Engineer: Which surface of the target, an OB domain-containing protein, does this nanobody cover?

Target: MRAYLEGVHMNDRIFYKEKSLKEVDVEKDDRIKVLGTIVNLDYENSSFDIDDSSGRTTVIVKNSELMKGLKLGQFVRVFGRVVPYEGGFEIIADLIQDMNNLNKEILKEYLELKKSLKA

Starting design: QVQLQESGGGLVQAGGSLRLSCAVSGSISSIDRLGWYRQAPGKQREFVASIIFTGLRRYRDSVKGRFTISRDNAKNTVYLQMNSLKPEDTAVYYCNAYRAGEGPGERSKEYWGQGTQVTVSS

A model of the two together, with the target as the first chain:
Amino acid sequence: MRAYLEGVHMNDRIFYKEKSLKEVDVEKDDRIKVLGTIVNLDYENSSFDIDDSSGRTTVIVKNSELMKGLKLGQFVRVFGRVVPYEGGFEIIADLIQDMNNLNKEILKEYLELKKSLKA
Amino acid sequence: QVQLQESGGGLVQAGGSLRLSCAVSGSISSIDRLGWYRQAPGKQREFVASIIFTGLRRYRDSVKGRFTISRDNAKNTVYLQMNSLKPEDTAVYYCNAYRAGEGPGERSKEYWGQGTQVTVSS
Repeated sequence: MRAYLEGVHMNDRIFYKEKSLKEVDVEKDDRIKVLGTIVNLDYENSSFDIDDSSGRTTVIVKNSELMKGLKLGQFVRVFGRVVPYEGGFEIIADLIQDMNNLNKEILKEYLELKKSLKA
Repeated sequence: QVQLQESGGGLVQAGGSLRLSCAVSGSISSIDRLGWYRQAPGKQREFVASIIFTGLRRYRDSVKGRFTISRDNAKNTVYLQMNSLKPEDTAVYYCNAYRAGEGPGERSKEYWGQGTQVTVSS
């Protein structure tokens, strides 16, 4: 994870396309980012399920140490690679970002911006 | 490059068993998902089983409890143990490998074997 993360931070040529789980096209999409809630943890298989209300899929975590910080109900953004199979897909995570505090700040900033724009 | 070679297919009576093998060239540890698909004449290819590098296994519902996927990293081989075979299991079985791209600009790759025929007689 660290080498890819460092490459992404220092070289913005690595692009992850923002997708809802429903929007994922297993034929075209490779690197995606998905925002959702952890709804199942499987420590034995180093995986969890993410639910973004449009769908649910399994996220595979290569570095099992990252599983230690994850909790059911946690709001996360997953940067990963689509692994297609007939009938669906899975995501191999490169980075899992805790979004609970950021989500509150984003909502606050959105509401303030909306108020200033007199939408 | 990854090359896949299946073996172990053949003719078997209903209720019998077969074990398919898929030899993986190169390092099996570089493969993120290994699996088996099958295709009967005149039908679309369908998923049978897969195993992810973490050990997570998935199966098509119609084979659960009868088929078992496994891997032997020392032998660079993935297996499909097929028990309680039925005539509807007759198909060409294909080994499949998926490797996610790791570096900048590196695309994920999917690899297929040549297939091995499984025929289940009643």

Analyst: Mostly strands, where the target's hydrophobic I60, V83 and I92 lie among charged K62, R81 and E90, plus nearby loops. Numbering is sequential along each chain, not an antibody scheme. Every structure and binding outcome here is a prediction, with no measurement behind it.

Engineer: The first candidate makes three replacements in the binder: L56D, E102M and G103E. How does it fare?

Analyst: It is a large predicted loss. L56 lay against target N45, E102 paired with target K62, and G103's backbone hydrogen-bonded to target R31. The candidate has no reliable placement, so its new contacts are unknown.

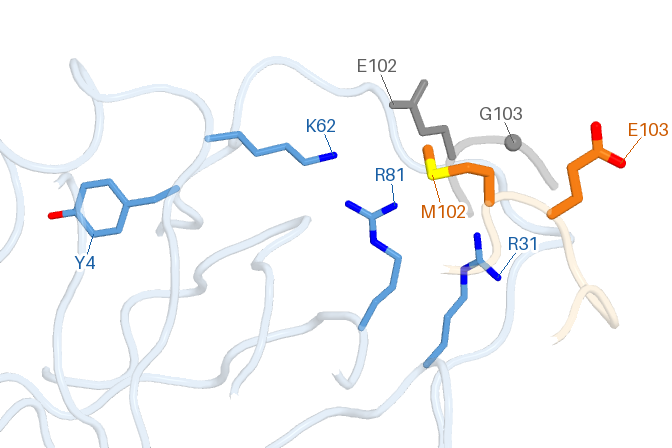
E102M and G103E near target R31, K62 and R81, with old side chains gray, new ones orange and target residues blue. These views use one predicted model apiece and draw its polar contacts as dashes; only those that persist from model to model count as bonds in the text.

Engineer: What about I52W, R57K and E102Y?

Analyst: They are predicted to boost binding greatly, and this becomes the working design. In CDR2, W52 keeps isoleucine's contacts with target I60 and E90, reaches V83 and I92, and hydrogen-bonds to E90. Its broad ring plausibly covers the hydrophobic patch better, though the credit is shared. Y102 trades the salt bridge to target K62 for a hydrogen bond and packing, while K57 makes no lasting contact. The binder's R33 and R60 gain salt bridges to target E90 and E86, respectively.

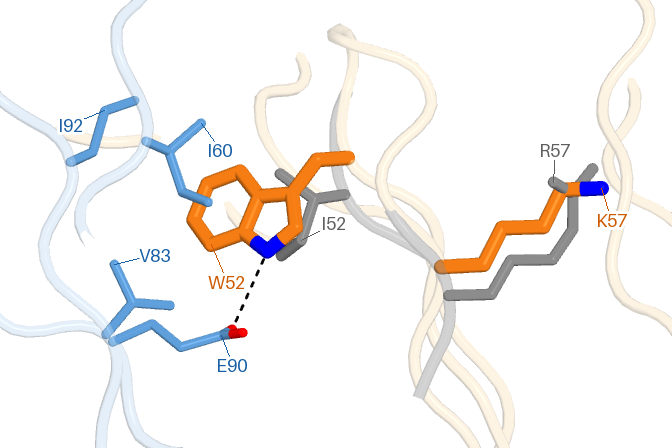
I52W and R57K, with target I60, V83, E90 and I92.

Engineer: And L56S, Y102D and R107Y?

Analyst: That candidate ranks far lower and cannot be placed with confidence. It removes the leucine beside target N45 and the tyrosine on target K62, while R107 only grazed target D30. No single cause stands out.

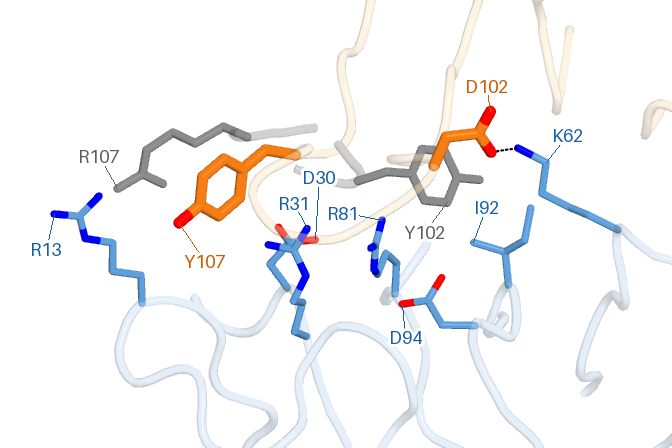
Y102D and R107Y, with target D30, R31, K62 and R81.

Engineer: How do Y98D and P104S do in CDR3?

Analyst: They are predicted to diminish binding sharply, leaving the pose uncertain. Y98 rested on target V83 and P104 on target I14. Small polar side chains probably suit these hydrophobic partners poorly.

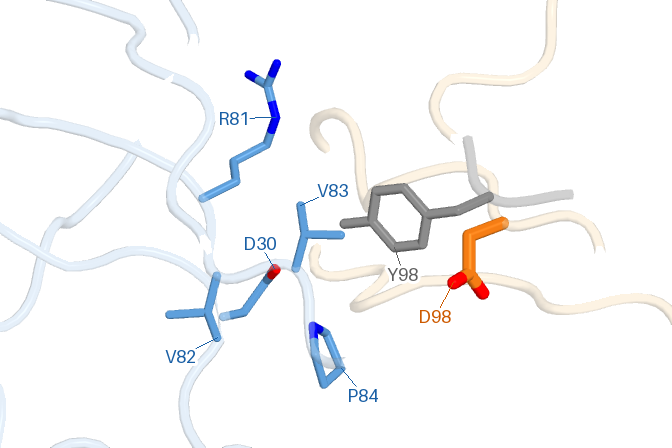
Y98D, with target R81, V82, V83 and P84.

Engineer: What comes of F53H, L56R and Y98I?

Analyst: A large predicted loss. H53 keeps target K62 but gives up phenylalanine's contacts with I60 and I92. R56 adds a salt bridge to target D42 and a hydrogen bond to S47, and I98 meets target V83 and P84. The added polar bonds do not rescue the combination.

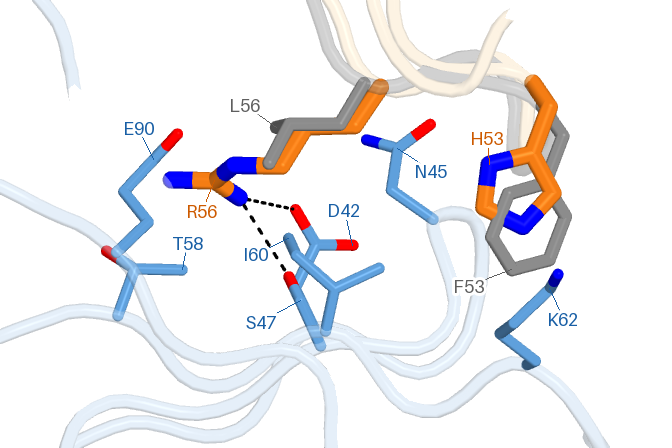
L56R and F53H, with target D42, N45, S47, I60 and K62.

Engineer: Suppose the replacements are W52M and R58K.

Analyst: The result ranks much lower. Of tryptophan's partners, M52 retains only target I60. K58 keeps the salt bridge to target E90 but loses T58 and Y85, and the binder's R33 loses its own bridge to E90. Thinner coverage of the hydrophobic patch is a plausible cause.

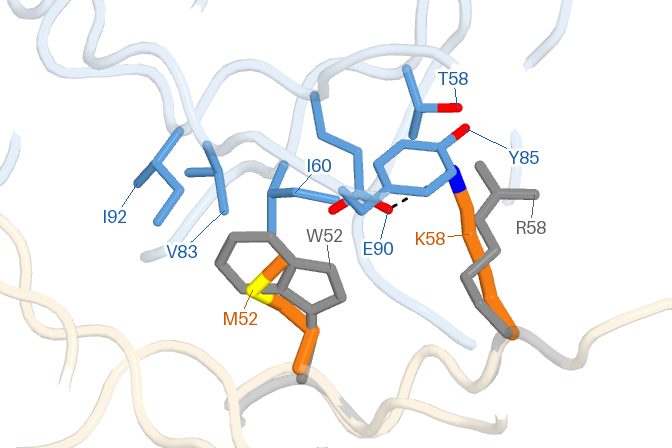
W52M and R58K, with target I60, V83, E90 and I92.

Engineer: What do R33T, G55R and S108P do?

Analyst: They bring a steep predicted loss, with no dependable pose. R33, in CDR1, bonded to target E90 and the backbone of P84, a reach threonine probably lacks. G55 only brushed target N45, and proline cannot supply S108's hydrogen bond to target D30.

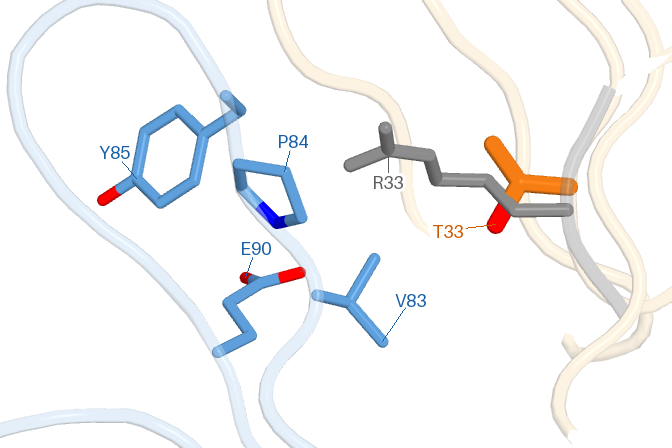
R33T, with target P84, Y85 and E90.

Engineer: And Y98F with P104Q?

Analyst: The ranking is essentially unchanged, so the working design stays. F98 still sits on target V83, suggesting the hydroxyl is dispensable. Q104 leans on target R13, whereas proline met I14.

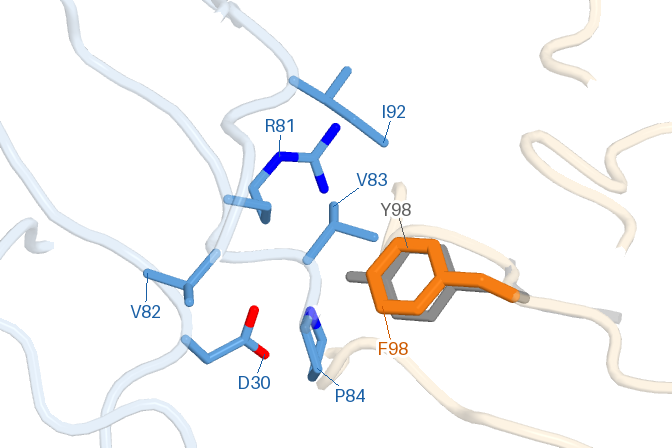
Y98F, with target V82, V83 and P84.

Engineer: How about F53E, T54V and R58K?

Analyst: This is a predicted gain, and all three carry forward. E53 exchanges phenylalanine's packing for a salt bridge with target K62. V54 gives up a hydrogen bond to target N45's backbone but adds contact with I60, which suits its nonpolar side chain. K58 holds target T58 and E90. Its presence here suggests W52M drove the earlier loss.

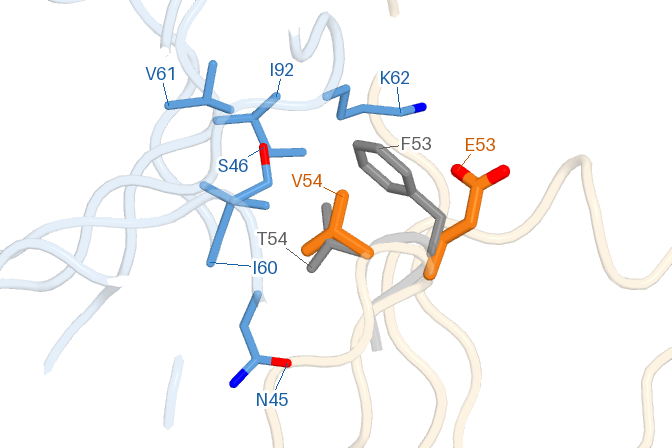
T54V and F53E, with target N45, S46, I60 and K62.

Engineer: What follows from L56M and A100F?

Analyst: Predicted binding falls heavily. M56 shifts from target N45 to I60, and F100 presses on target R81, V83 and I92, where alanine made little contact. The binder's D32, W52 and V54 each lose a packing contact, so the added bulk may disturb the fit.

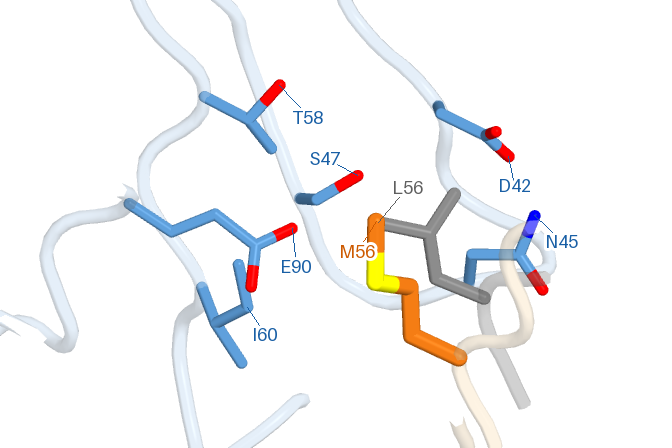
L56M, with target N45, T58 and I60.

Engineer: And G101A with Y102S?

Analyst: The pair ranks higher and joins the working design. A101 keeps the backbone hydrogen bond to target R81 but loses the one to R31. S102 drops the bond to target K62 and only skims R31 and R81. These contacts do not explain the gain.

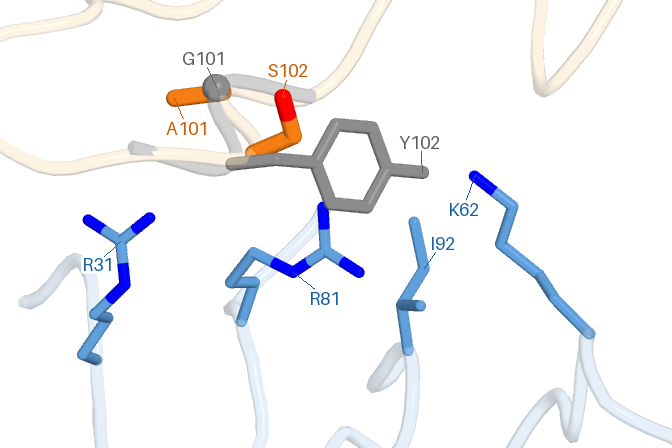
Y102S and G101A, with target R31, K62 and R81.

Engineer: Where do G55S and P104G land?

Analyst: Far lower in the ranking. S55, like glycine, hardly meets target N45. G104 largely gives up proline's contacts with target R13 and I14, and may also loosen CDR3.

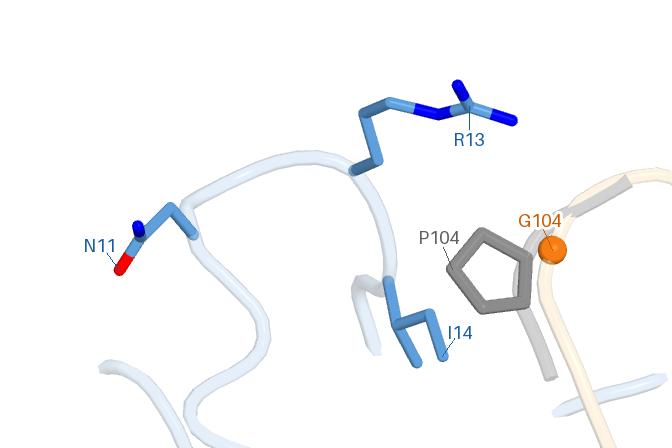
P104G, with target N11, R13 and I14.

Engineer: What about G55Q, L56H and S108K?

Analyst: They are predicted to diminish binding greatly. H56 leaves target N45 for S47 and I60, while the binder's V54 slips from target N45 and I60 to K62. Q55 and K108 make only glancing contact. A displaced CDR2 may be responsible.

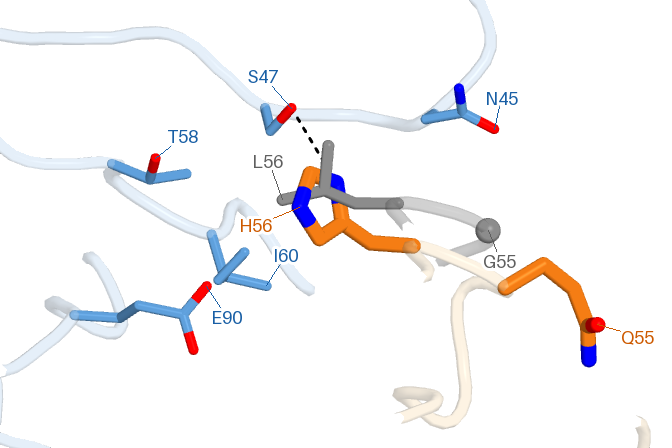
L56H and G55Q, with target N45, S47 and I60.

Engineer: And E53F, V54T and K57T?

Analyst: That candidate ranks lower. E53 is by now only lightly touching target K62, and F53 finds no stable partner. T54 regains the backbone bond to target N45 but loses I60, perhaps a poor trade. Position 57 stays out of contact.

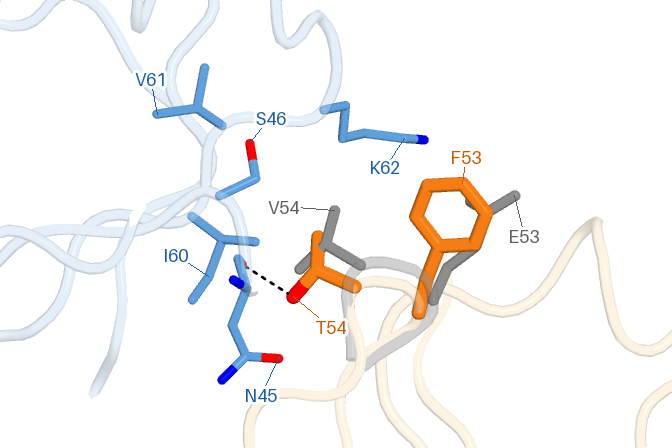
V54T and E53F, with target N45, S46, I60 and K62.

Engineer: How do D32T, L56F and P104Q fare?

Analyst: The predicted loss is large, and the pose is unresolved. Threonine cannot make D32's salt bridge to target K62, and phenylalanine adds bulk beside target N45. P104Q was tolerated earlier, which points tentatively to the other two.

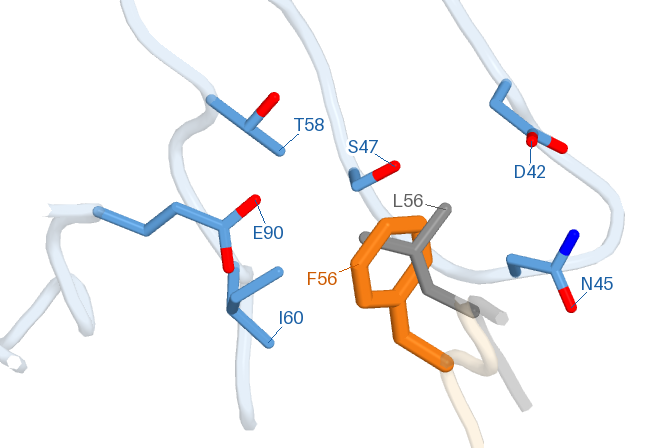
L56F, with target N45, S47 and I60.

Engineer: What happens with V54S, L56G and S102Y?

Analyst: They rank much lower. S54 trades target N45, S46 and I60 for K62, G56 scarcely reaches N45, and Y102 merely grazes target I14 and R31. The binder's W52 also loses target E90, suggesting its smaller neighbours support it less well.

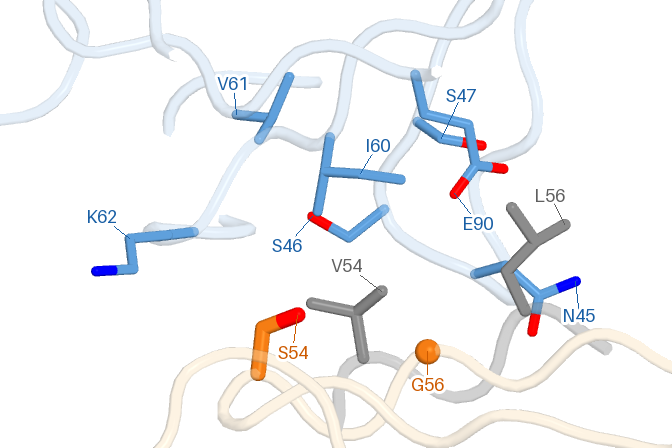
V54S and L56G, with target N45, S46, I60 and K62.

Engineer: Which design ranks highest overall?

Analyst: The one carrying I52W, F53E, T54V, R57K, R58K, G101A and E102S, a large predicted gain over the start with a confidently modelled interface.

Final design: QVQLQESGGGLVQAGGSLRLSCAVSGSISSIDRLGWYRQAPGKQREFVASIWEVGLKKYRDSVKGRFTISRDNAKNTVYLQMNSLKPEDTAVYYCNAYRAASGPGERSKEYWGQGTQVTVSS

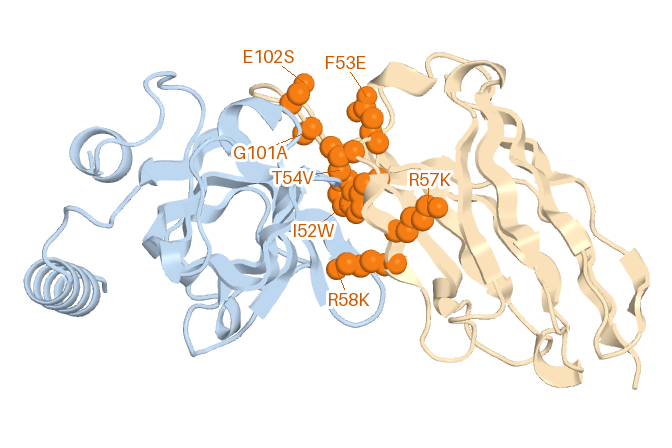
The final complex, target pale blue and binder pale orange, with side chains that differ from the start as orange spheres.

Engineer: So what does this target want from a binder?

Analyst: The predictions favor tryptophan at binder position 52, spanning target I60, V83 and I92, with valine at 54 and leucine at 56 against target N45. Around them they favor complementary charges: binder D32, and possibly E53, for target K62, binder R33 and K58 for target E90, and binder R60 for target E86, which framework F47 also holds. In CDR3 they favor an aromatic ring at 98 on target V83, a backbone bond from 101 to target R81, and proline or glutamine at 104.

They argue against shrinking 52, 54 or 104, removing the charges at 32 or 33, and replacing G55 or L56. Every candidate altering either of those last two ranks far lower, even with new polar bonds, though each carries other replacements too.